The target is a head-tail adaptor protein from Hyphomicrobiales.

Target sequence: MAKRSGAGSLNSVVVFRKRVDVEDEYGNPVGGGWQDQFETAARLAPRFGGSEGVTAARLEAKQPYNLTVRSELRTRGVETTWQVYDKRGGTNPAGEPRRTFNIKTITNPDERNAYLEMLVVEGEAS

Starting binder sequence: SERRRLERLALYYDFKIMETDEAIEELRAEGEEEDTEENRAQLRGARRKLRALLRAFRRVDRRLAA

A model of the two together, with the target as the first chain:
């Protein structure tokens, strides 16, 4: 990607993943896991001040972000129970994404339904 | 692999679509301020580009789903 936008972190690649039940090699449920569903281009920008949800997250030392993606068949299927991670954040030695975001709200900010905006929070237990 | 190639292509179109949408919004705002033939022509061109990009993305998306 050669093009630069003005605010350095506004063009990201994110992956949406669903919570799934995971089983060990003997078929026993071992609790929650995540299954990657798709990746897409996104704008991911920190939110400072504003709504009560953003204010509450800051008091709890959580980092709220505004996540924008194109409204299309895959993204319209996303629910607030899903999680997002930033591919550029890399993975830890266990192979888990380092920068994960829990989805709090999903809105369509324009009348053309071209984009979805999500309030997402980094730093929550998942 | 062909699937990895298609995935990268889908991301390329995603970024180009978002870029073109932003350009369209800028041209619309300029036209509200000053309505010129040059502005209208640029807007028409950008909208044609957007439609072509959307078609290209949908073709890639269908192949990924297959």
């Amino acid at each position: 990607m050669a093009k630069r936008s003005g605010a350095g972190s506004l063009n990201s690649v994110v992956v949406f993943r669903k919570r799934v039940d995971v089983e060990d090699e003997y078929g026993n449920p071992v609790g929650g896991g995540w299954q990657d569903q798709f990746e897409t281009a996104a704008r991911l920008a920190p939110r400072f001040g504003g709504s009560e949800g953003v204010t509450a997250a800051r008091l709890e030392a959580k980092q709220p972000y505004n996540l924008t993606v194109r409204s299309e068949l895959r993204t319209r299927g996303v629910e607030t129970t899903w999680q997002v991670y930033d591919k550029r954040g890399g993975t830890n030695p266990a192979g888990e994404p380092r920068r994960t975001f829990n989805i709090k709200t999903i809105t369509n900010p324009d009348e053309r339904n071209a984009y979805l905006e999500m309030l997402v929070v980094e730093g929550e237990a998942s | 692999s062909e699937r990895r190639r298609l995935e990268r292509l889908a991301l390329y179109y995603d970024f180009k679509i978002m870029e073109t949408d932003e350009a369209i919004e800028e041209l619309r705002a300029e036209g509200e301020e000053e309505d010129t033939e040059e502005n209208r022509a640029q807007l028409r061109g950008a909208r044609r580009k957007l439609r072509a990009l959307l078609r290209a993305f949908r073709r890639v998306d269908r192949r990924l789903a297959a």

All structures and binding effects described here are computed, and however plausible, none has been measured.

The first variant is D21V, in helix 1 of the starting binder, our initial template. Asp21 rests against the target's Tyr115 and hydrogen bonds to it. The modelled interface deteriorates, and the binder can no longer be placed reliably. Valine cannot form that side-chain bond, which may explain the loss.

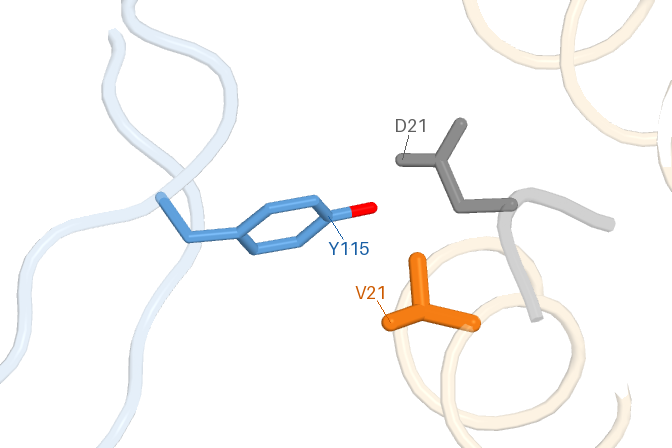
D21V beside target Tyr115, with the old side chain in gray, the new one in orange and target residues in blue. Only one of the repeated predictions is pictured each time, with dashes for its possible hydrogen bonds; a bond that most other predictions lack is treated as absent in the text.

M18R changes a helix 1 methionine that lies against the target's Ala41, Arg43, Arg70 and Tyr115. The mutation is expected to hurt. No dependable binding mode emerges, plausibly because it brings a positive charge between two target arginines.

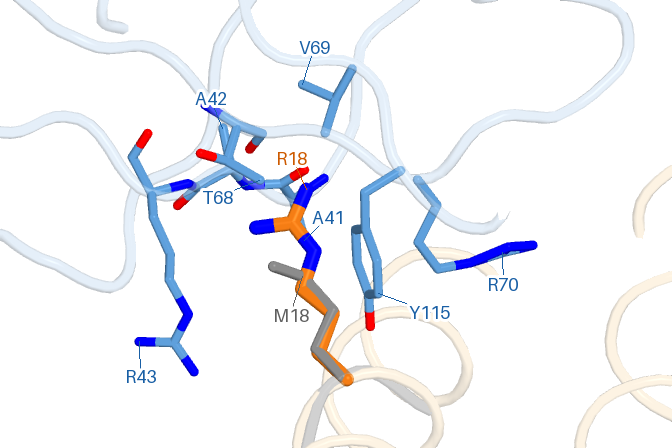
M18R, laid onto the template's pose, near target Ala41, Arg43, Arg70 and Tyr115.

D21M returns to the aspartate that bonds to target Tyr115. Again the modelled interface deteriorates, leaving the binder's position uncertain. Neither a branched nor a flexible hydrophobic residue substitutes for Asp21, suggesting that its polar contact matters.

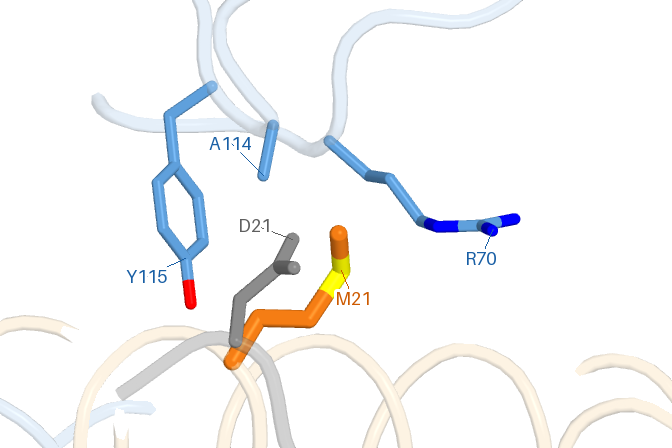
D21M with target Arg70, Ala114 and Tyr115.

L11K+E22T alters two helix 1 residues: Leu11 contacts the target's Val13, Thr40 and Ala41, while Glu22 forms a salt bridge with its Arg43. Together they are expected to hurt, and the complex is poorly defined. Lysine puts a charge on a largely nonpolar patch and threonine cannot keep the salt bridge, so either could be responsible.

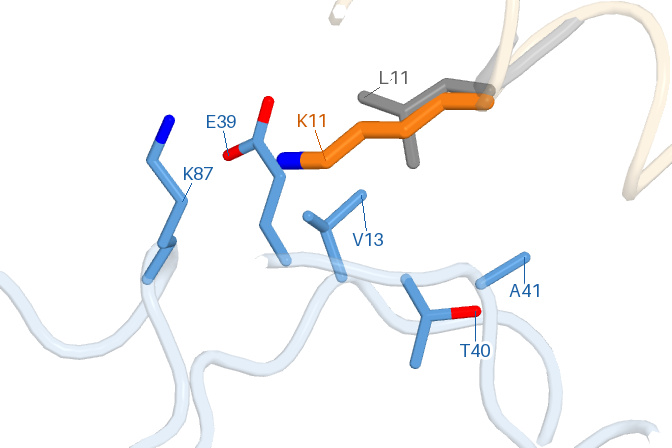
L11K, laid onto the template's pose, near target Val13, Glu39, Thr40 and Ala41.

L11S changes only the leucine that covers target Val13, Thr40 and Ala41. The result is a poorer modelled interface, with no settled placement. Serine is probably too small and polar to cover these strand residues.

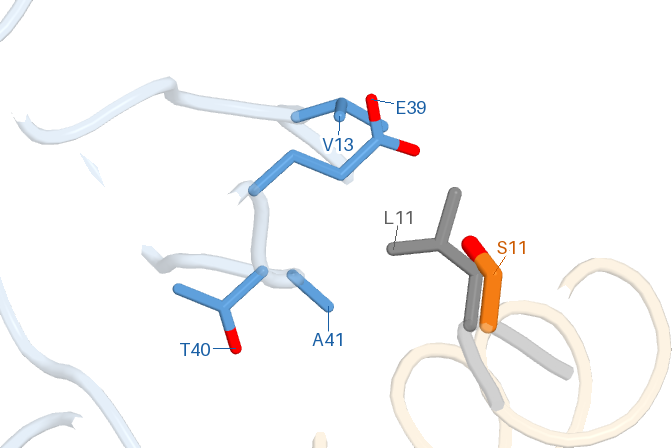
L11S with target Val13, Glu39, Thr40 and Ala41.

L11E offers the same patch a longer, acidic side chain in place of leucine. This too is expected to hurt, and the docking is unreliable. Repulsion from target Glu39 may contribute, but the simplest reading of all the Leu11 variants is that the site prefers hydrophobic bulk.

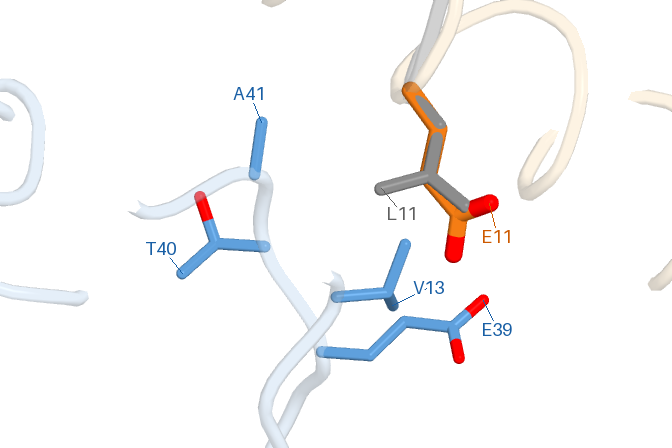
L11E, laid onto the template's pose, with target Val13, Glu39, Thr40 and Ala41.

F15Y adds a hydroxyl to a helix 1 ring that touches the target's Asn11, Val13 and Ala41. The modelled interface deteriorates, and no clear arrangement is found. There may be little room for a longer side chain, although the contacts do not establish this.

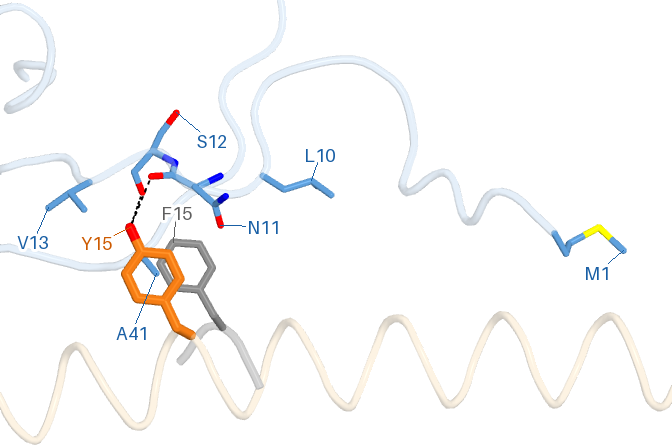
F15Y near target Asn11, Ser12, Val13 and Ala41.

In helix 2, L54F replaces a leucine that only grazes target Arg70. The change is expected to hurt, leaving the binder without a trustworthy position. So marginal a contact does not explain the result; the ring might disturb the fit between the binder's helices.

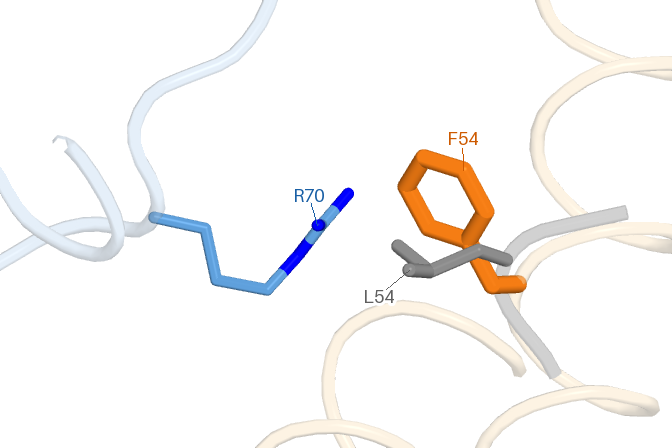
L54F beside target Arg70.

D14K reverses a charge in helix 1. Asp14 hydrogen bonds to the target's Thr40, touches Ala41, and forms salt bridges with Arg70 and Arg74. The modelled interface deteriorates and its geometry becomes uncertain. Lysine gives up those salt bridges and would probably be repelled by the arginines.

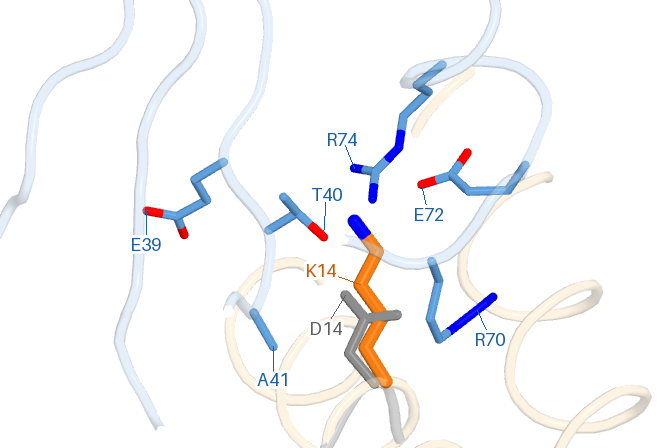
D14K, laid onto the template's pose, among target Thr40, Arg70, Glu72 and Arg74.

D14N swaps the same aspartate, partner to target Arg70 and Arg74, for its neutral amide. The modelled interface improves greatly, and this variant becomes the template. Asn14 lies against target Arg70 and hydrogen bonds to both it and Glu72, while binder Met18 gains contact with target Ala42. An amide both donates and accepts hydrogen bonds, so it likely suits these oppositely charged neighbors better than either charge does, even at the cost of the salt bridges.

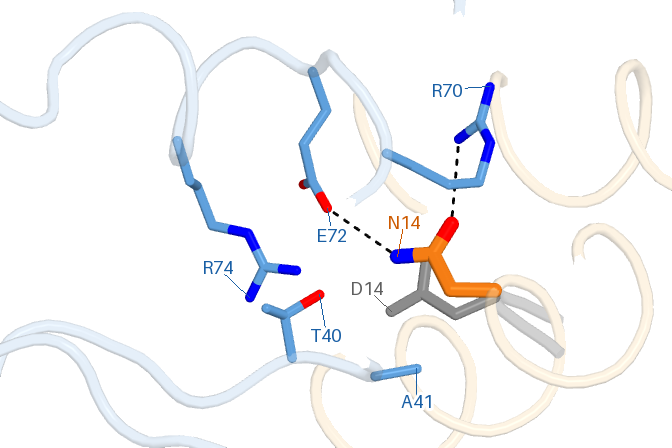
D14N with target Thr40, Ala41, Arg70, Glu72 and Arg74.

N14Y puts an aromatic ring in place of the asparagine linking target Arg70 and Glu72. It is expected to hurt badly, and no credible complex remains. Tyrosine is probably too large to make the amide's bonds from this position.

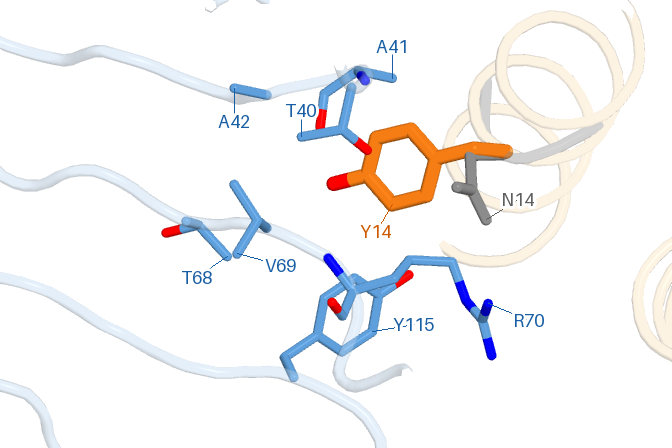
N14Y, laid onto the template's pose, near target Thr40, Ala41, Arg70 and Tyr115.

M18I+F57Y changes both helices. Met18 reaches the target's Ala41, Ala42, Arg43, Arg70 and Tyr115, and Phe57 leans on its Glu72. The modelled interface deteriorates sharply, with the binder's placement in doubt. Branched isoleucine may lack methionine's reach, but its effect cannot be separated from that of the added hydroxyl.

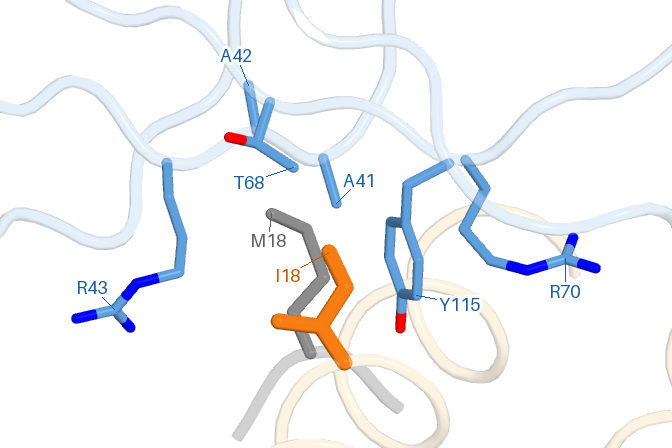
M18I among target Ala41, Ala42, Arg43, Arg70 and Tyr115.

In F15A+L64M, Phe15 starts out against the target's Asn11, Ser12, Val13 and Ala41, whereas Leu64, near the end of helix 2, has no consistent target contact. The pair is expected to help, and both mutations enter the template. Ala15 just brushes target Ala41, and Met64 now rests on target Arg74. The gain could come from relieved crowding, which would fit the F15Y result, from the new methionine contact, or from both.

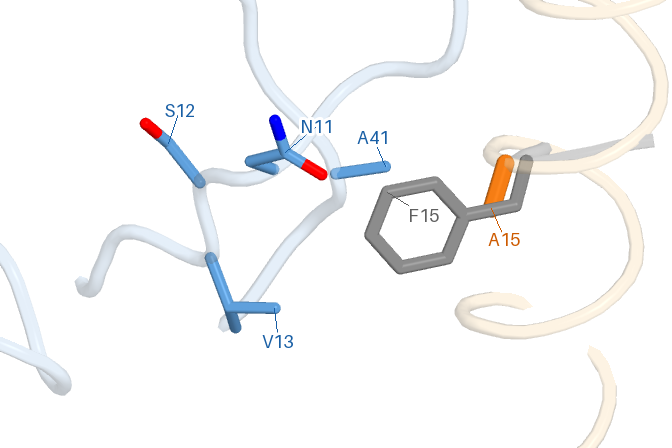
F15A with target Asn11, Ser12, Val13 and Ala41.

F57H+M64E replaces the helix 2 residues lying against target Glu72 and Arg74, respectively. Here the modelled interface deteriorates markedly. His57 only skims the target's Arg70 and Glu72, Glu64 finds no lasting partner, and binder Asn14 loses its hydrogen bond to Arg70. These sites seem to benefit from nonpolar contact despite their charged neighbors, though neither mutation is tested alone.

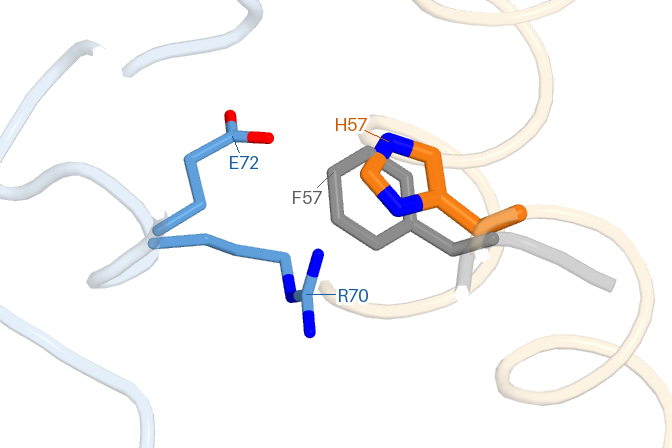
F57H beside target Arg70 and Glu72.

E26A trims a helix 1 glutamate in faint contact with the target's Ser5 and Ala7. The modelled interface is essentially unchanged, and the template keeps Glu26. Ala26 makes only a glancing contact with target Arg4, so this peripheral position probably contributes little.

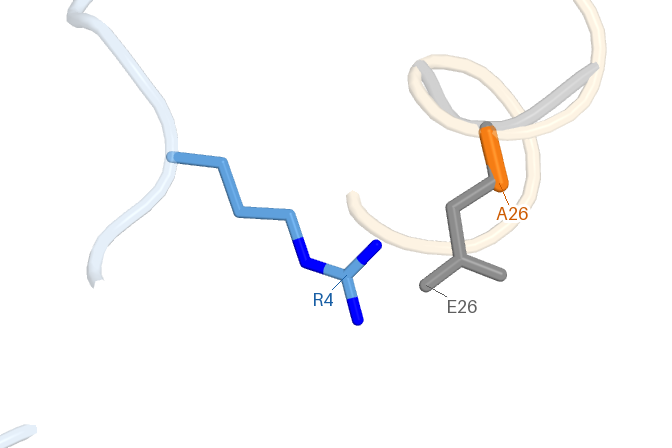
E26A near target Arg4, with the old binder laid onto the new pose.

D61E lengthens a helix 2 aspartate that sits close to the like-charged target Glu72. The modelled interface improves, and the mutation is carried forward. Glu61 is still near Glu72, but now touches target Leu73 and hydrogen bonds to its backbone; binder Leu11 also gains contact with target Glu39. The extra methylene apparently brings the carboxylate within reach of a partner.

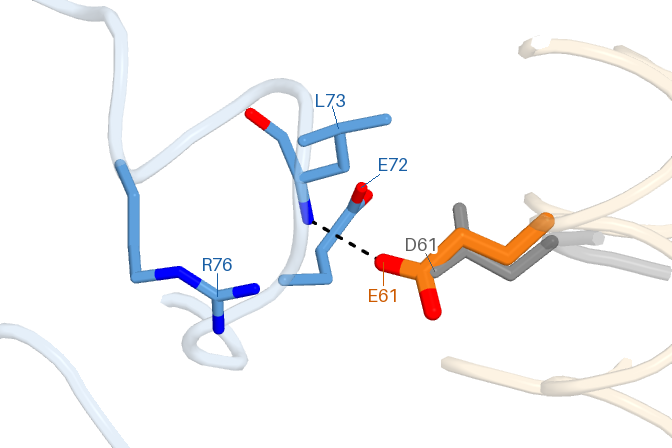
D61E with target Glu72, Leu73 and Arg76.

The best design overall carries D14N+F15A+D61E+L64M. Its modelled interface is confidently placed and greatly improved over the start, with Asn14 hydrogen bonding to target Thr40 as well as Arg70 and Glu72.

Final binder sequence: SERRRLERLALYYNAKIMETDEAIEELRAEGEEEDTEENRAQLRGARRKLRALLRAFRRVERRMAA

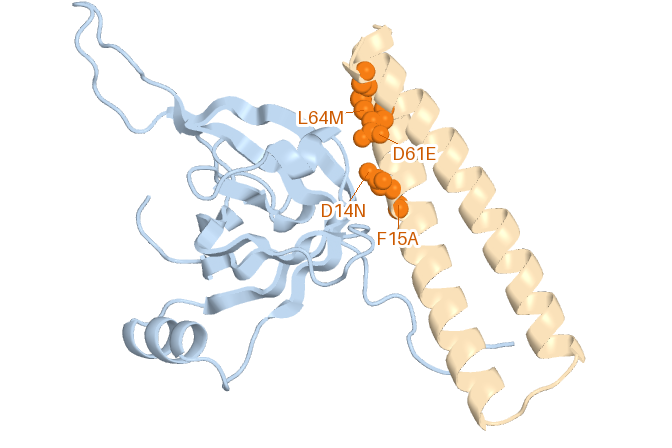
The final complex, with the target in pale blue, the binder in pale orange and side chains that differ from the start as orange spheres.

Against this target, the predictions favor a helix that alternates nonpolar contacts with well-placed polar groups. Binder position 14 gives the largest gain, with a small neutral amide among the target's Thr40, Arg70 and Glu72. Hydrophobic Leu11 covers target Val13 and the Glu39 to Ala41 stretch, flexible Met18 spans target Leu10, Ala41, Ala42, Arg70 and Tyr115, and Ile17 also rests on Arg70. Asp21 supplies a hydrogen bond to target Tyr115, and Glu22 a salt bridge to target Arg43. On helix 2, the favored set is Phe57 against target Glu72, Glu61 reaching the target Leu73 backbone, and Met64 against target Arg74. Alanine suffices at position 15, at least alongside Met64.

The predictions disfavor polar or charged residues at binder position 11, a charge or an aromatic ring at 14, arginine at 18, hydrophobic replacements at 21, and enlarging 15 to tyrosine or 54 to phenylalanine. The pairs M18I+F57Y and F57H+M64E are also expected to hurt, though the share of each mutation is unknown.